A glutamine on one of the target's helices stands out at this site, its polar side chain set between a serine and an arginine, just past a pair of valines. Glutamates lie earlier in the same helix, and a largely hydrophobic strand runs nearby. The target is a CRM domain-containing protein from Thermoprotei, possibly just one domain of it, and the binder is a 126-residue nanobody.

Target sequence: MSSSVFQRKDIPVVNIGKKGLDEAVLEEIKNVLKARGIVKVKLLKNFREAYGLSPEEAAVVLSQRLSAEIVGVRGFVIVLKKTIRGH

Starting nanobody: QVQLQESGGGLVQAGGSLRLSCAASGNTFSNYYVGWYRQAPGKERELVASILSSGFKTYADSVKGRFTISRDNAKNTVYLQMNSLKPEDTAVYYCAAVRILTEYDSGYRLRLYYYWGQGTQVTVSS

In silico complex, binder last:
Amino acid sequence: MSSSVFQRKDIPVVNIGKKGLDEAVLEEIKNVLKARGIVKVKLLKNFREAYGLSPEEAAVVLSQRLSAEIVGVRGFVIVLKKTIRGH
Amino acid sequence: QVQLQESGGGLVQAGGSLRLSCAASGNTFSNYYVGWYRQAPGKERELVASILSSGFKTYADSVKGRFTISRDNAKNTVYLQMNSLKPEDTAVYYCAAVRILTEYDSGYRLRLYYYWGQGTQVTVSS
């Protein structure tokens, strides 16, 4: 079931490269989450080489910084969704 | 499961410094991602700093350059060194340990479980 989310092409993608998890990248992901509710974050080779973070570690940082829920992690792709707080 | 105890809070003048400590018992910090959060009256709890098991550190913009997170695995303790304190840093500071739960058989799902301390009050007077 959840593996189908990684194959969907209608989910917006944000790539993270050499600049890492800087404020501009975080703001871009935050804006996609506001607009679309869900985002694929792809950890590019140059990010992985520069930072040495596992995909799970990167997902934790993103979840913490963006207050976003992690849907899942497959390879170097992280799926995040907007946190929905009830009334 | 892990249990957390914060210490080091108190009253300090603006421009001063404090060092918060978060000691773990019941399990070891070396396998947890640890964060410091704070909550001022009437506001939502916010991330201040975190340190991953790899040693990677992240900070809220409002504290960059002033606060430093560090970990001493031998003492099973995480620290938050807070310098150049401002009145807007006044809050209850919480330590959190984060455990990752993965369900690879169920389509690569990943969940976070948070263990929280009781908090320590930091008050910065002008």

All structures and binding changes here come from a computer model that judges predicted interfaces, not from measurement. Residues are numbered sequentially along each chain, without an antibody numbering scheme.

At the start, the nanobody's CDR2 loop and nearby framework lie along the target helix around that glutamine, Q64, while CDR3 reaches the target strand from I70 to R74. Each design changes the best sequence so far, called the parent, and is compared with it. Changed positions always belong to the binder.

## Design 1: S53K and V98Y

What happens with S53K in CDR2 and V98Y in CDR3?

Result: Predicted binding is essentially unchanged, and the parent stays. The lysine only grazes target E57, as the serine did. Binder V98 brushes target Q64, whereas the larger tyrosine rests against target V60. Binder Y108 gains contact with target F6, but Y33 leaves target V60, T58 loses its hydrogen bond to target R65, and D61 leaves target E23. These gains and losses may cancel.

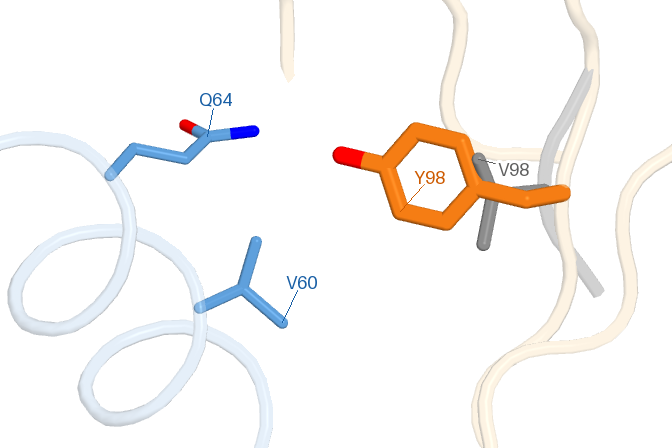
V98Y near target V60 and Q64, with the old binder laid onto the new pose, the old side chain gray, the new one orange and target residues blue. In every panel, a dashed line is a polar contact in that particular model; the text goes by what most predictions agree on, which may be fewer bonds.

## Design 2: Y114G

How does the binder respond to glycine in place of CDR3's Y114?

Result: The modelled interaction gets much weaker, so the change is dropped. The tyrosine makes only glancing contact with target Q64, yet without it the model cannot place the binder reliably. So light a contact does not explain the loss; the ring may help support CDR3.

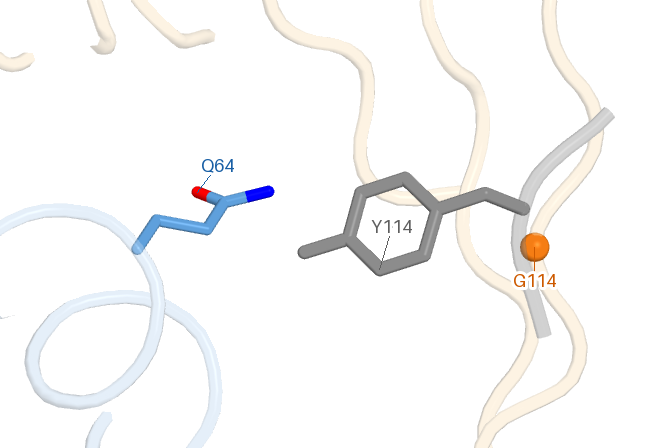
Y114G, shown with target Q64.

## Design 3: Y114Q

What does glutamine do at the same position?

Result: Predicted binding is again sharply reduced, and the parent is kept. The tyrosine's light touch on target Q64 gives way to an uncertain binding arrangement. Glutamine offers length and hydrogen bonding, so the missing feature may be the aromatic ring.

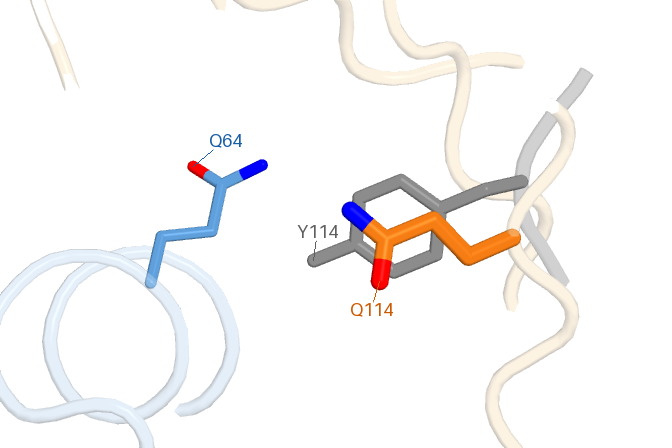
Y114Q, shown with target Q64.

## Design 4: F56I

What follows when CDR2's F56 becomes isoleucine?

Result: A large drop in predicted binding rules out the change. The phenylalanine lies against target Y51, L53 and V61, while the isoleucine design has no dependable placement. Both residues are hydrophobic, which suggests that this patch needs the breadth of a flat ring.

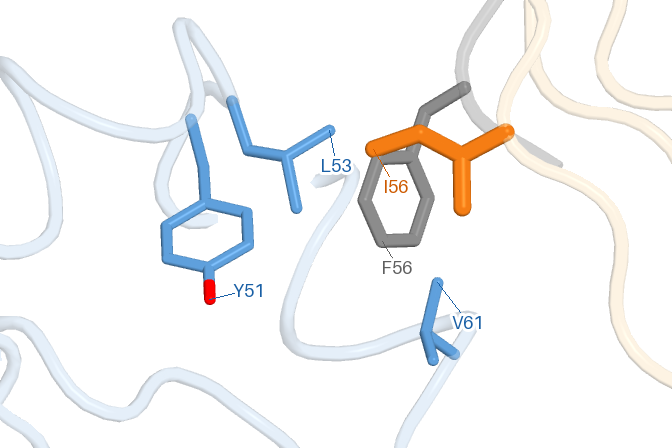
F56I beside target Y51, L53 and V61.

## Design 5: S50Q and Y108V

How do S50Q in CDR2 and Y108V in CDR3 fare together?

Result: The modelled interaction gets weaker, and neither change is kept. In the parent, S50 hydrogen-bonds to target Q64, while Y108 lies against target S3 and R74 and forms a backbone-to-backbone hydrogen bond with target V73. The new complex is too uncertain to read. Crowding by the glutamine or loss of the ring's surface could be responsible.

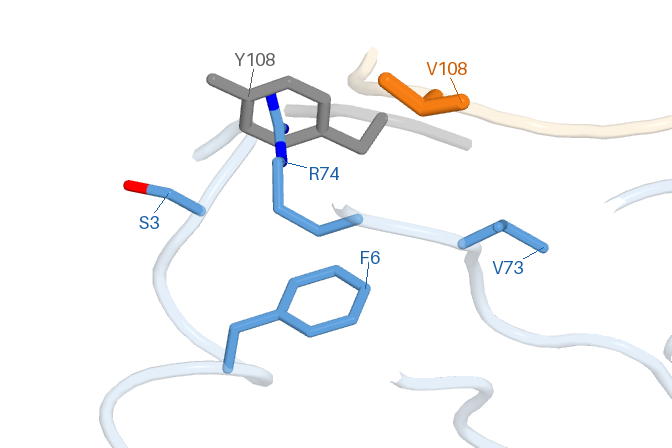
Y108V with target S3, F6, V73 and R74.

## Design 6: S106D and G107Q

What comes of the neighboring CDR3 changes S106D and G107Q?

Result: Predicted binding is improved, and this becomes the parent. Position 106 shifts its faint contact from target S2 to S4. Where glycine only brushes target F6, glutamine also skims S2, S3 and S4. Binder Y108 now rests on target F6, and framework E44 gains a salt bridge with target R85. Polar side chains plausibly suit this serine-rich stretch, though neither change can be credited alone.

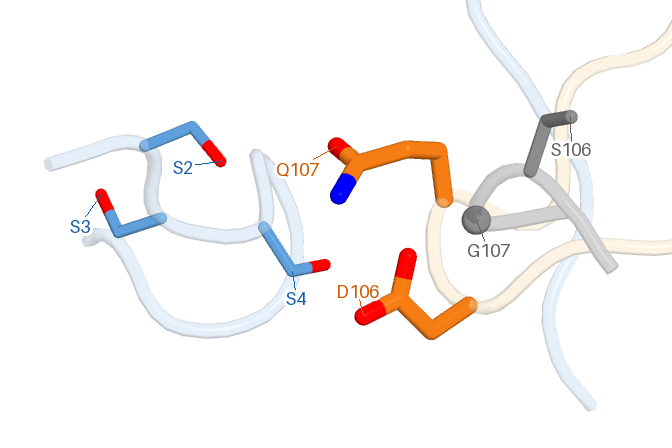
S106D and G107Q near target S2, S3 and S4.

## Design 7: Y33F and Y108D

What is the effect of Y33F in CDR1 with Y108D in CDR3?

Result: Predicted binding is reduced, so the parent stands. Phenylalanine keeps the tyrosine's contacts with target E57 and V60. Aspartate keeps those with target F6, V73 and R74 and adds a salt bridge to R74, while the bridge from binder E44 to target R85 disappears. The new charge pair may not repay the loss of a ring, but the missing hydroxyl at position 33 could also matter.

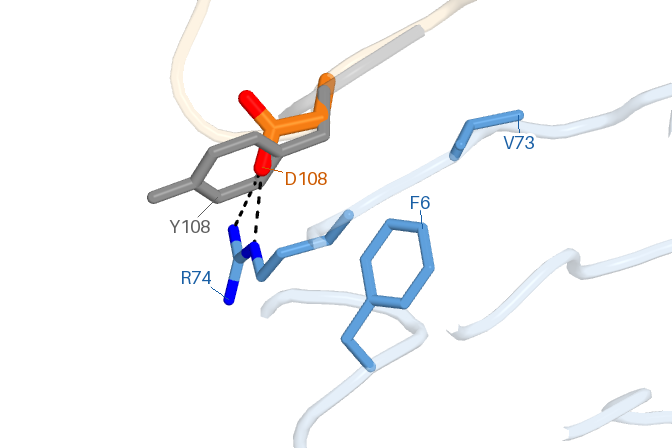
Y108D with target F6, V73 and R74.

## Design 8: L52E

What happens when glutamate replaces L52 in CDR2?

Result: The modelled interaction gets far weaker, and the change is discarded. Leucine sits against target E57 and V61. Glutamate trades V61 for target L53 and brings its negative charge close to E57, which probably repels it. Binder S50 and S54 lose their hydrogen bonds to target Q64 and E57, and F56 leaves target V61. New contacts from binder Y37, I100 and Y114 evidently fail to compensate.

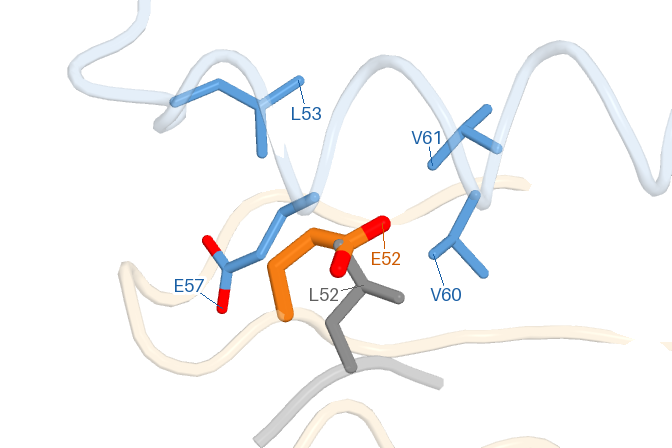
L52E among target L53, E57, V60 and V61.

## Design 9: R109E and R111K

How does CDR3 take R109E together with R111K?

Result: Predicted binding is greatly reduced, and both arginines stay. R109 skims target V71 and G72, the glutamate only V71, and neither residue at 111 holds a steady contact. Binder Y108, however, loses its backbone hydrogen bond to target V73. The changes may unsettle the loop where it meets the strand, though their effects cannot be separated.

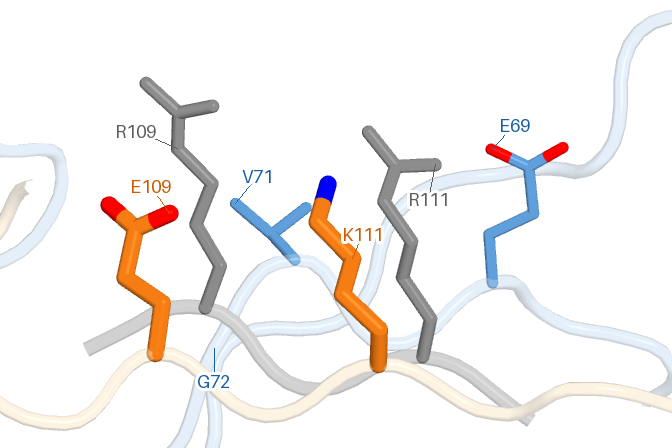
R109E and R111K with target E69, V71 and G72.

## Design 10: T102R

What does arginine do in place of CDR3's T102?

Result: The modelled interaction gets stronger, making this the new parent. Threonine has no lasting contact with the target, but the long, positive arginine forms a salt bridge with target E56. That pairing is the likely source of the gain, even though binder L110 loses contact with the same glutamate.

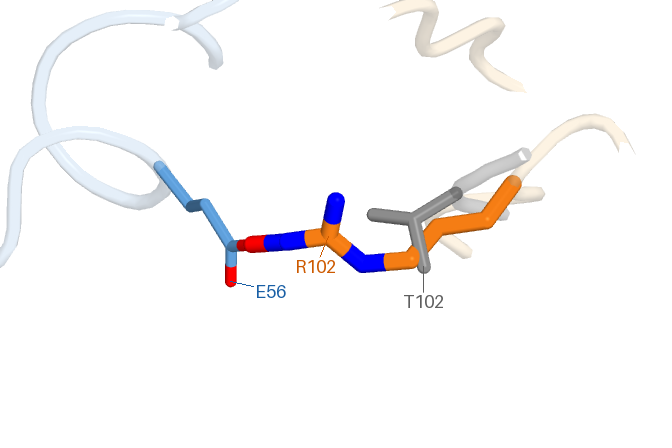
T102R beside target E56.

## Design 11: S53N and R102I

What follows from S53N in CDR2 combined with R102I in CDR3?

Result: Predicted binding is reduced, and the parent is retained. Isoleucine touches target E56 but cannot form arginine's salt bridge. Position 53 goes from grazing target E57 to a backbone hydrogen bond with it, and binder S54 gains one too. Meanwhile, binder L47 and T58 lose contact with target R65, and L52 with target V61. The lost bridge is a plausible cause, consistent with design 10, though S53N may contribute.

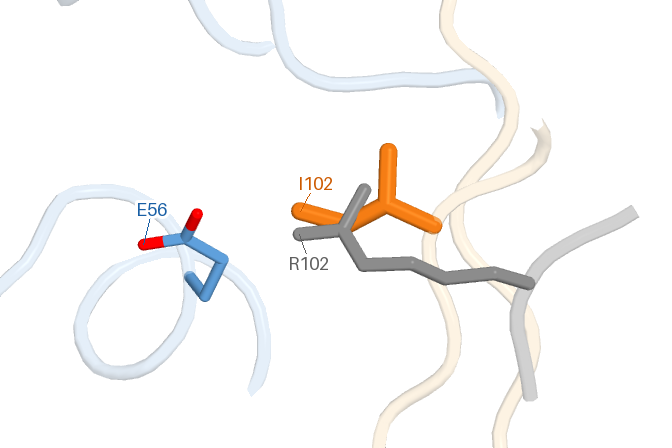
R102I beside target E56.

## Design 12: Y114T

How does threonine fare at CDR3 position 114?

Result: The modelled interaction gets weaker, so tyrosine stays. The ring brushes target S63 and Q64, whereas threonine makes no steady contact. Binder Y37 gains a hydrogen bond to target Q64, but S50 and T58 lose theirs to target Q64 and R65. Like glycine and glutamine, threonine may lack the bulk to keep the surrounding interface in place.

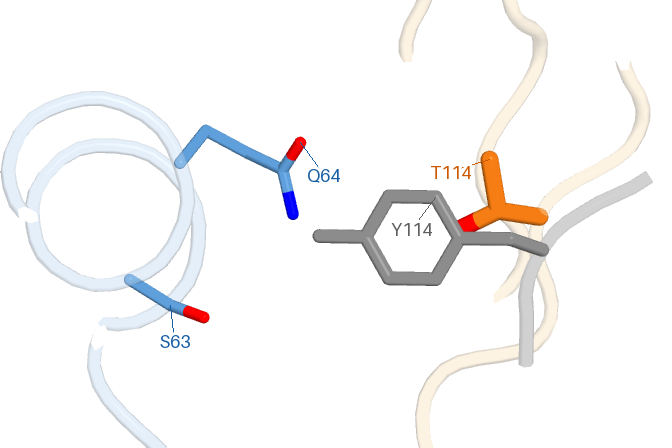
Y114T with target S63 and Q64.

## Design 13: Y33R and L112A

What do Y33R in CDR1 and L112A in CDR3 do together?

Result: Predicted binding falls steeply, and neither change is carried forward. In the parent, Y33 rests on target V60 and L112 on target I70; with the changes, the model finds no trustworthy arrangement. A charge beside valine and a shortened side chain beside isoleucine could each cost hydrophobic contact.

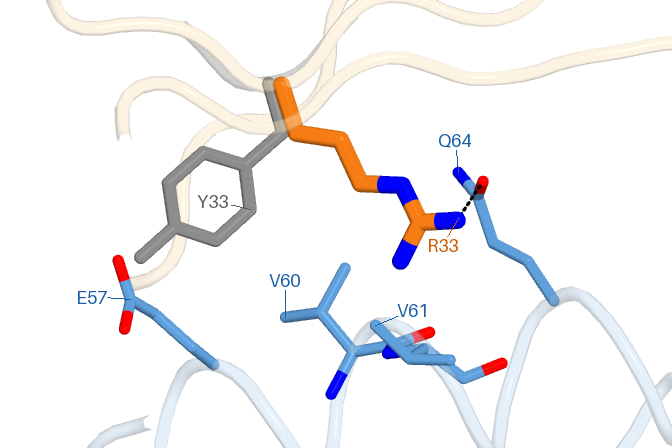
Y33R with target E57, V60, V61 and Q64.

## Design 14: Y33H

What happens with histidine at CDR1 position 33?

Result: Predicted binding is improved, and H33 enters the parent. Histidine lies against target V60 just as tyrosine does, while binder F56 regains target Y51 and L110 regains target E56. A smaller, polar ring may let the neighbors settle better, although its own contact does not explain the gain.

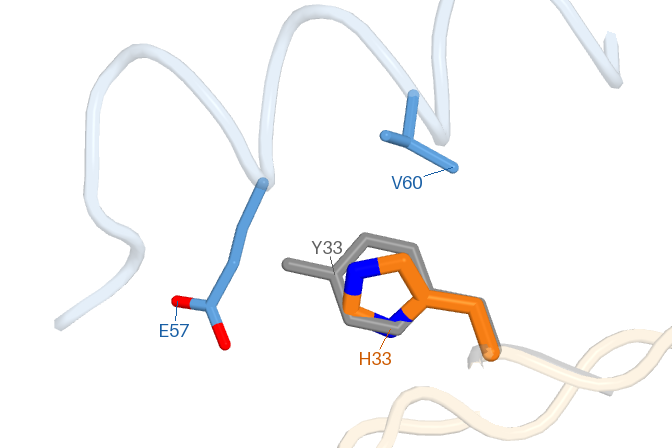
Y33H near target E57 and V60.

## Design 15: S53I and E103D

What comes of S53I in CDR2 with E103D in CDR3?

Result: The modelled interaction gets stronger, and both changes are carried forward. Isoleucine grazes target E57, where the parent's serine has no steady contact, and position 103 has none before or after. Binder H33 gains contact with E57 and S54 a backbone hydrogen bond to it, while F56 leaves target Y51 and L110 leaves target E56. A closer fit around E57 may explain the gain, but neither change is tested alone.

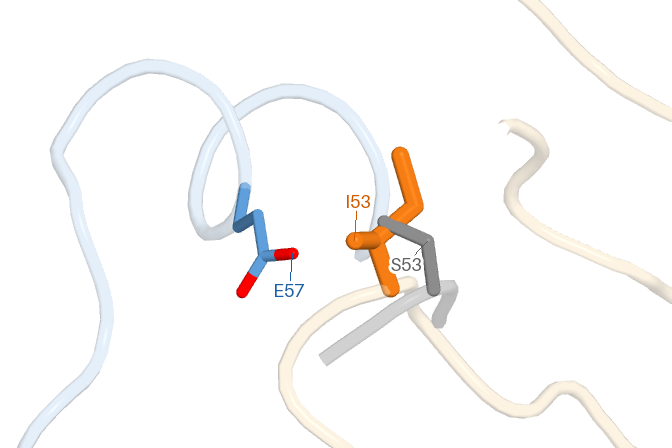
S53I beside target E57.

## Design 16: L110I

How does isoleucine compare with leucine at CDR3 position 110?

Result: Predicted binding stays about the same, and the parent keeps leucine. Both side chains nestle against target I70 and V73, suggesting that this hydrophobic spot accepts either shape. Binder K64 loses its salt bridge with target E23, at little apparent cost.

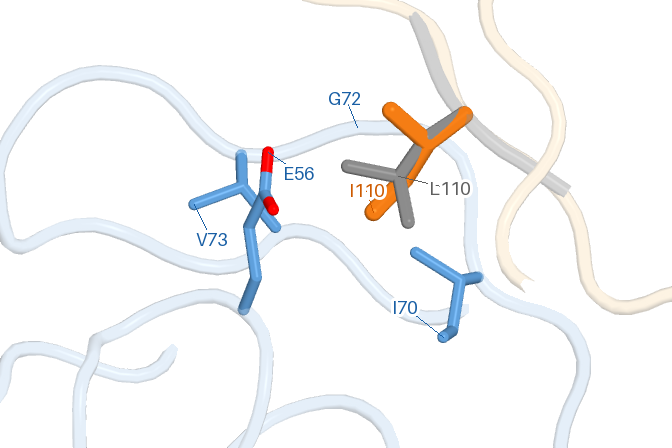
L110I with target E56, I70, G72 and V73.

## Design 17: S50Y and L110Y

What is the effect of S50Y in CDR2 together with L110Y in CDR3?

Result: Predicted binding is reduced, and both changes are dropped. Y50 lies against target V60 and Q64 but lacks serine's hydrogen bond to Q64, which binder Y37 and Y114 now engage. Y110 keeps target V73, adds G72 and hydrogen-bonds to E56, but leaves I70. Binder H33 and S54 also lose the contacts with target E57 gained in design 15. Either bulky ring may push the interface out of register.

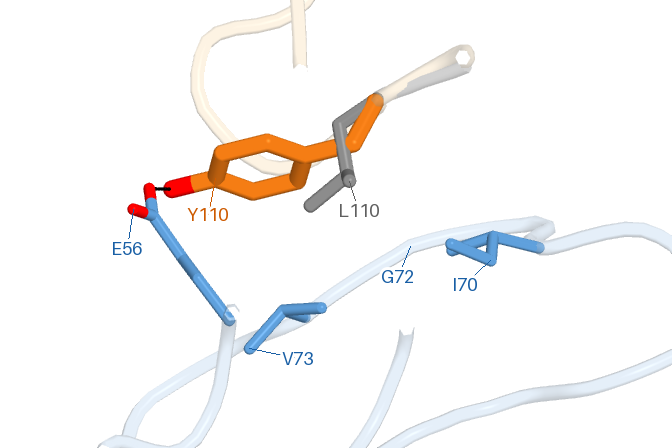
L110Y with target E56, I70, G72 and V73.

## What the target wants

The best binder overall is design 15, which carries Y33H, S53I, T102R, E103D, S106D and G107Q. Its predicted binding is far stronger than the starting nanobody's, and its interface is modelled with confidence.

Final nanobody: QVQLQESGGGLVQAGGSLRLSCAASGNTFSNYHVGWYRQAPGKERELVASILISGFKTYADSVKGRFTISRDNAKNTVYLQMNSLKPEDTAVYYCAAVRILRDYDDQYRLRLYYYWGQGTQVTVSS

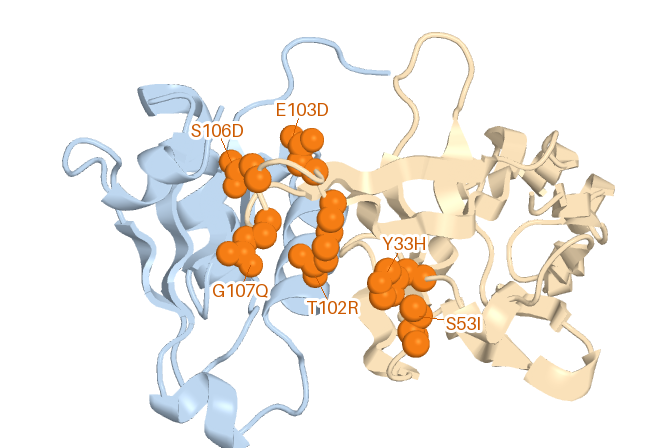
The whole final complex, with the target pale blue, the binder pale orange and side chains that differ from the start as orange spheres.

Along the target helix, the predictions favor hydrophobic cover for V60 and V61 with polar partners around them. On the binder, that means histidine at 33, leucine at 52 and an aromatic ring at 56, supported by I100. Binder S54, S50 and T58 hydrogen-bond to target E57, Q64 and R65 respectively, and arginine at 102 pairs with target E56.

At the target strand, the predictions favor aliphatic side chains against I70 and V73: leucine or isoleucine at binder position 110, and leucine at 112. They also favor keeping binder Y108, with its backbone bond to target V73, and placing the polar pair D106 and Q107 near the target's N-terminus. Evidence for positions 50, 106 to 109, 111 and 112 comes only from paired changes.

The predictions argue against a negative charge at binder position 52, isoleucine at 56, and replacing Y114 with a smaller, nonaromatic residue, however slight its contact looks. More tentatively, they discourage larger side chains at 50 and replacing R109 and R111 together.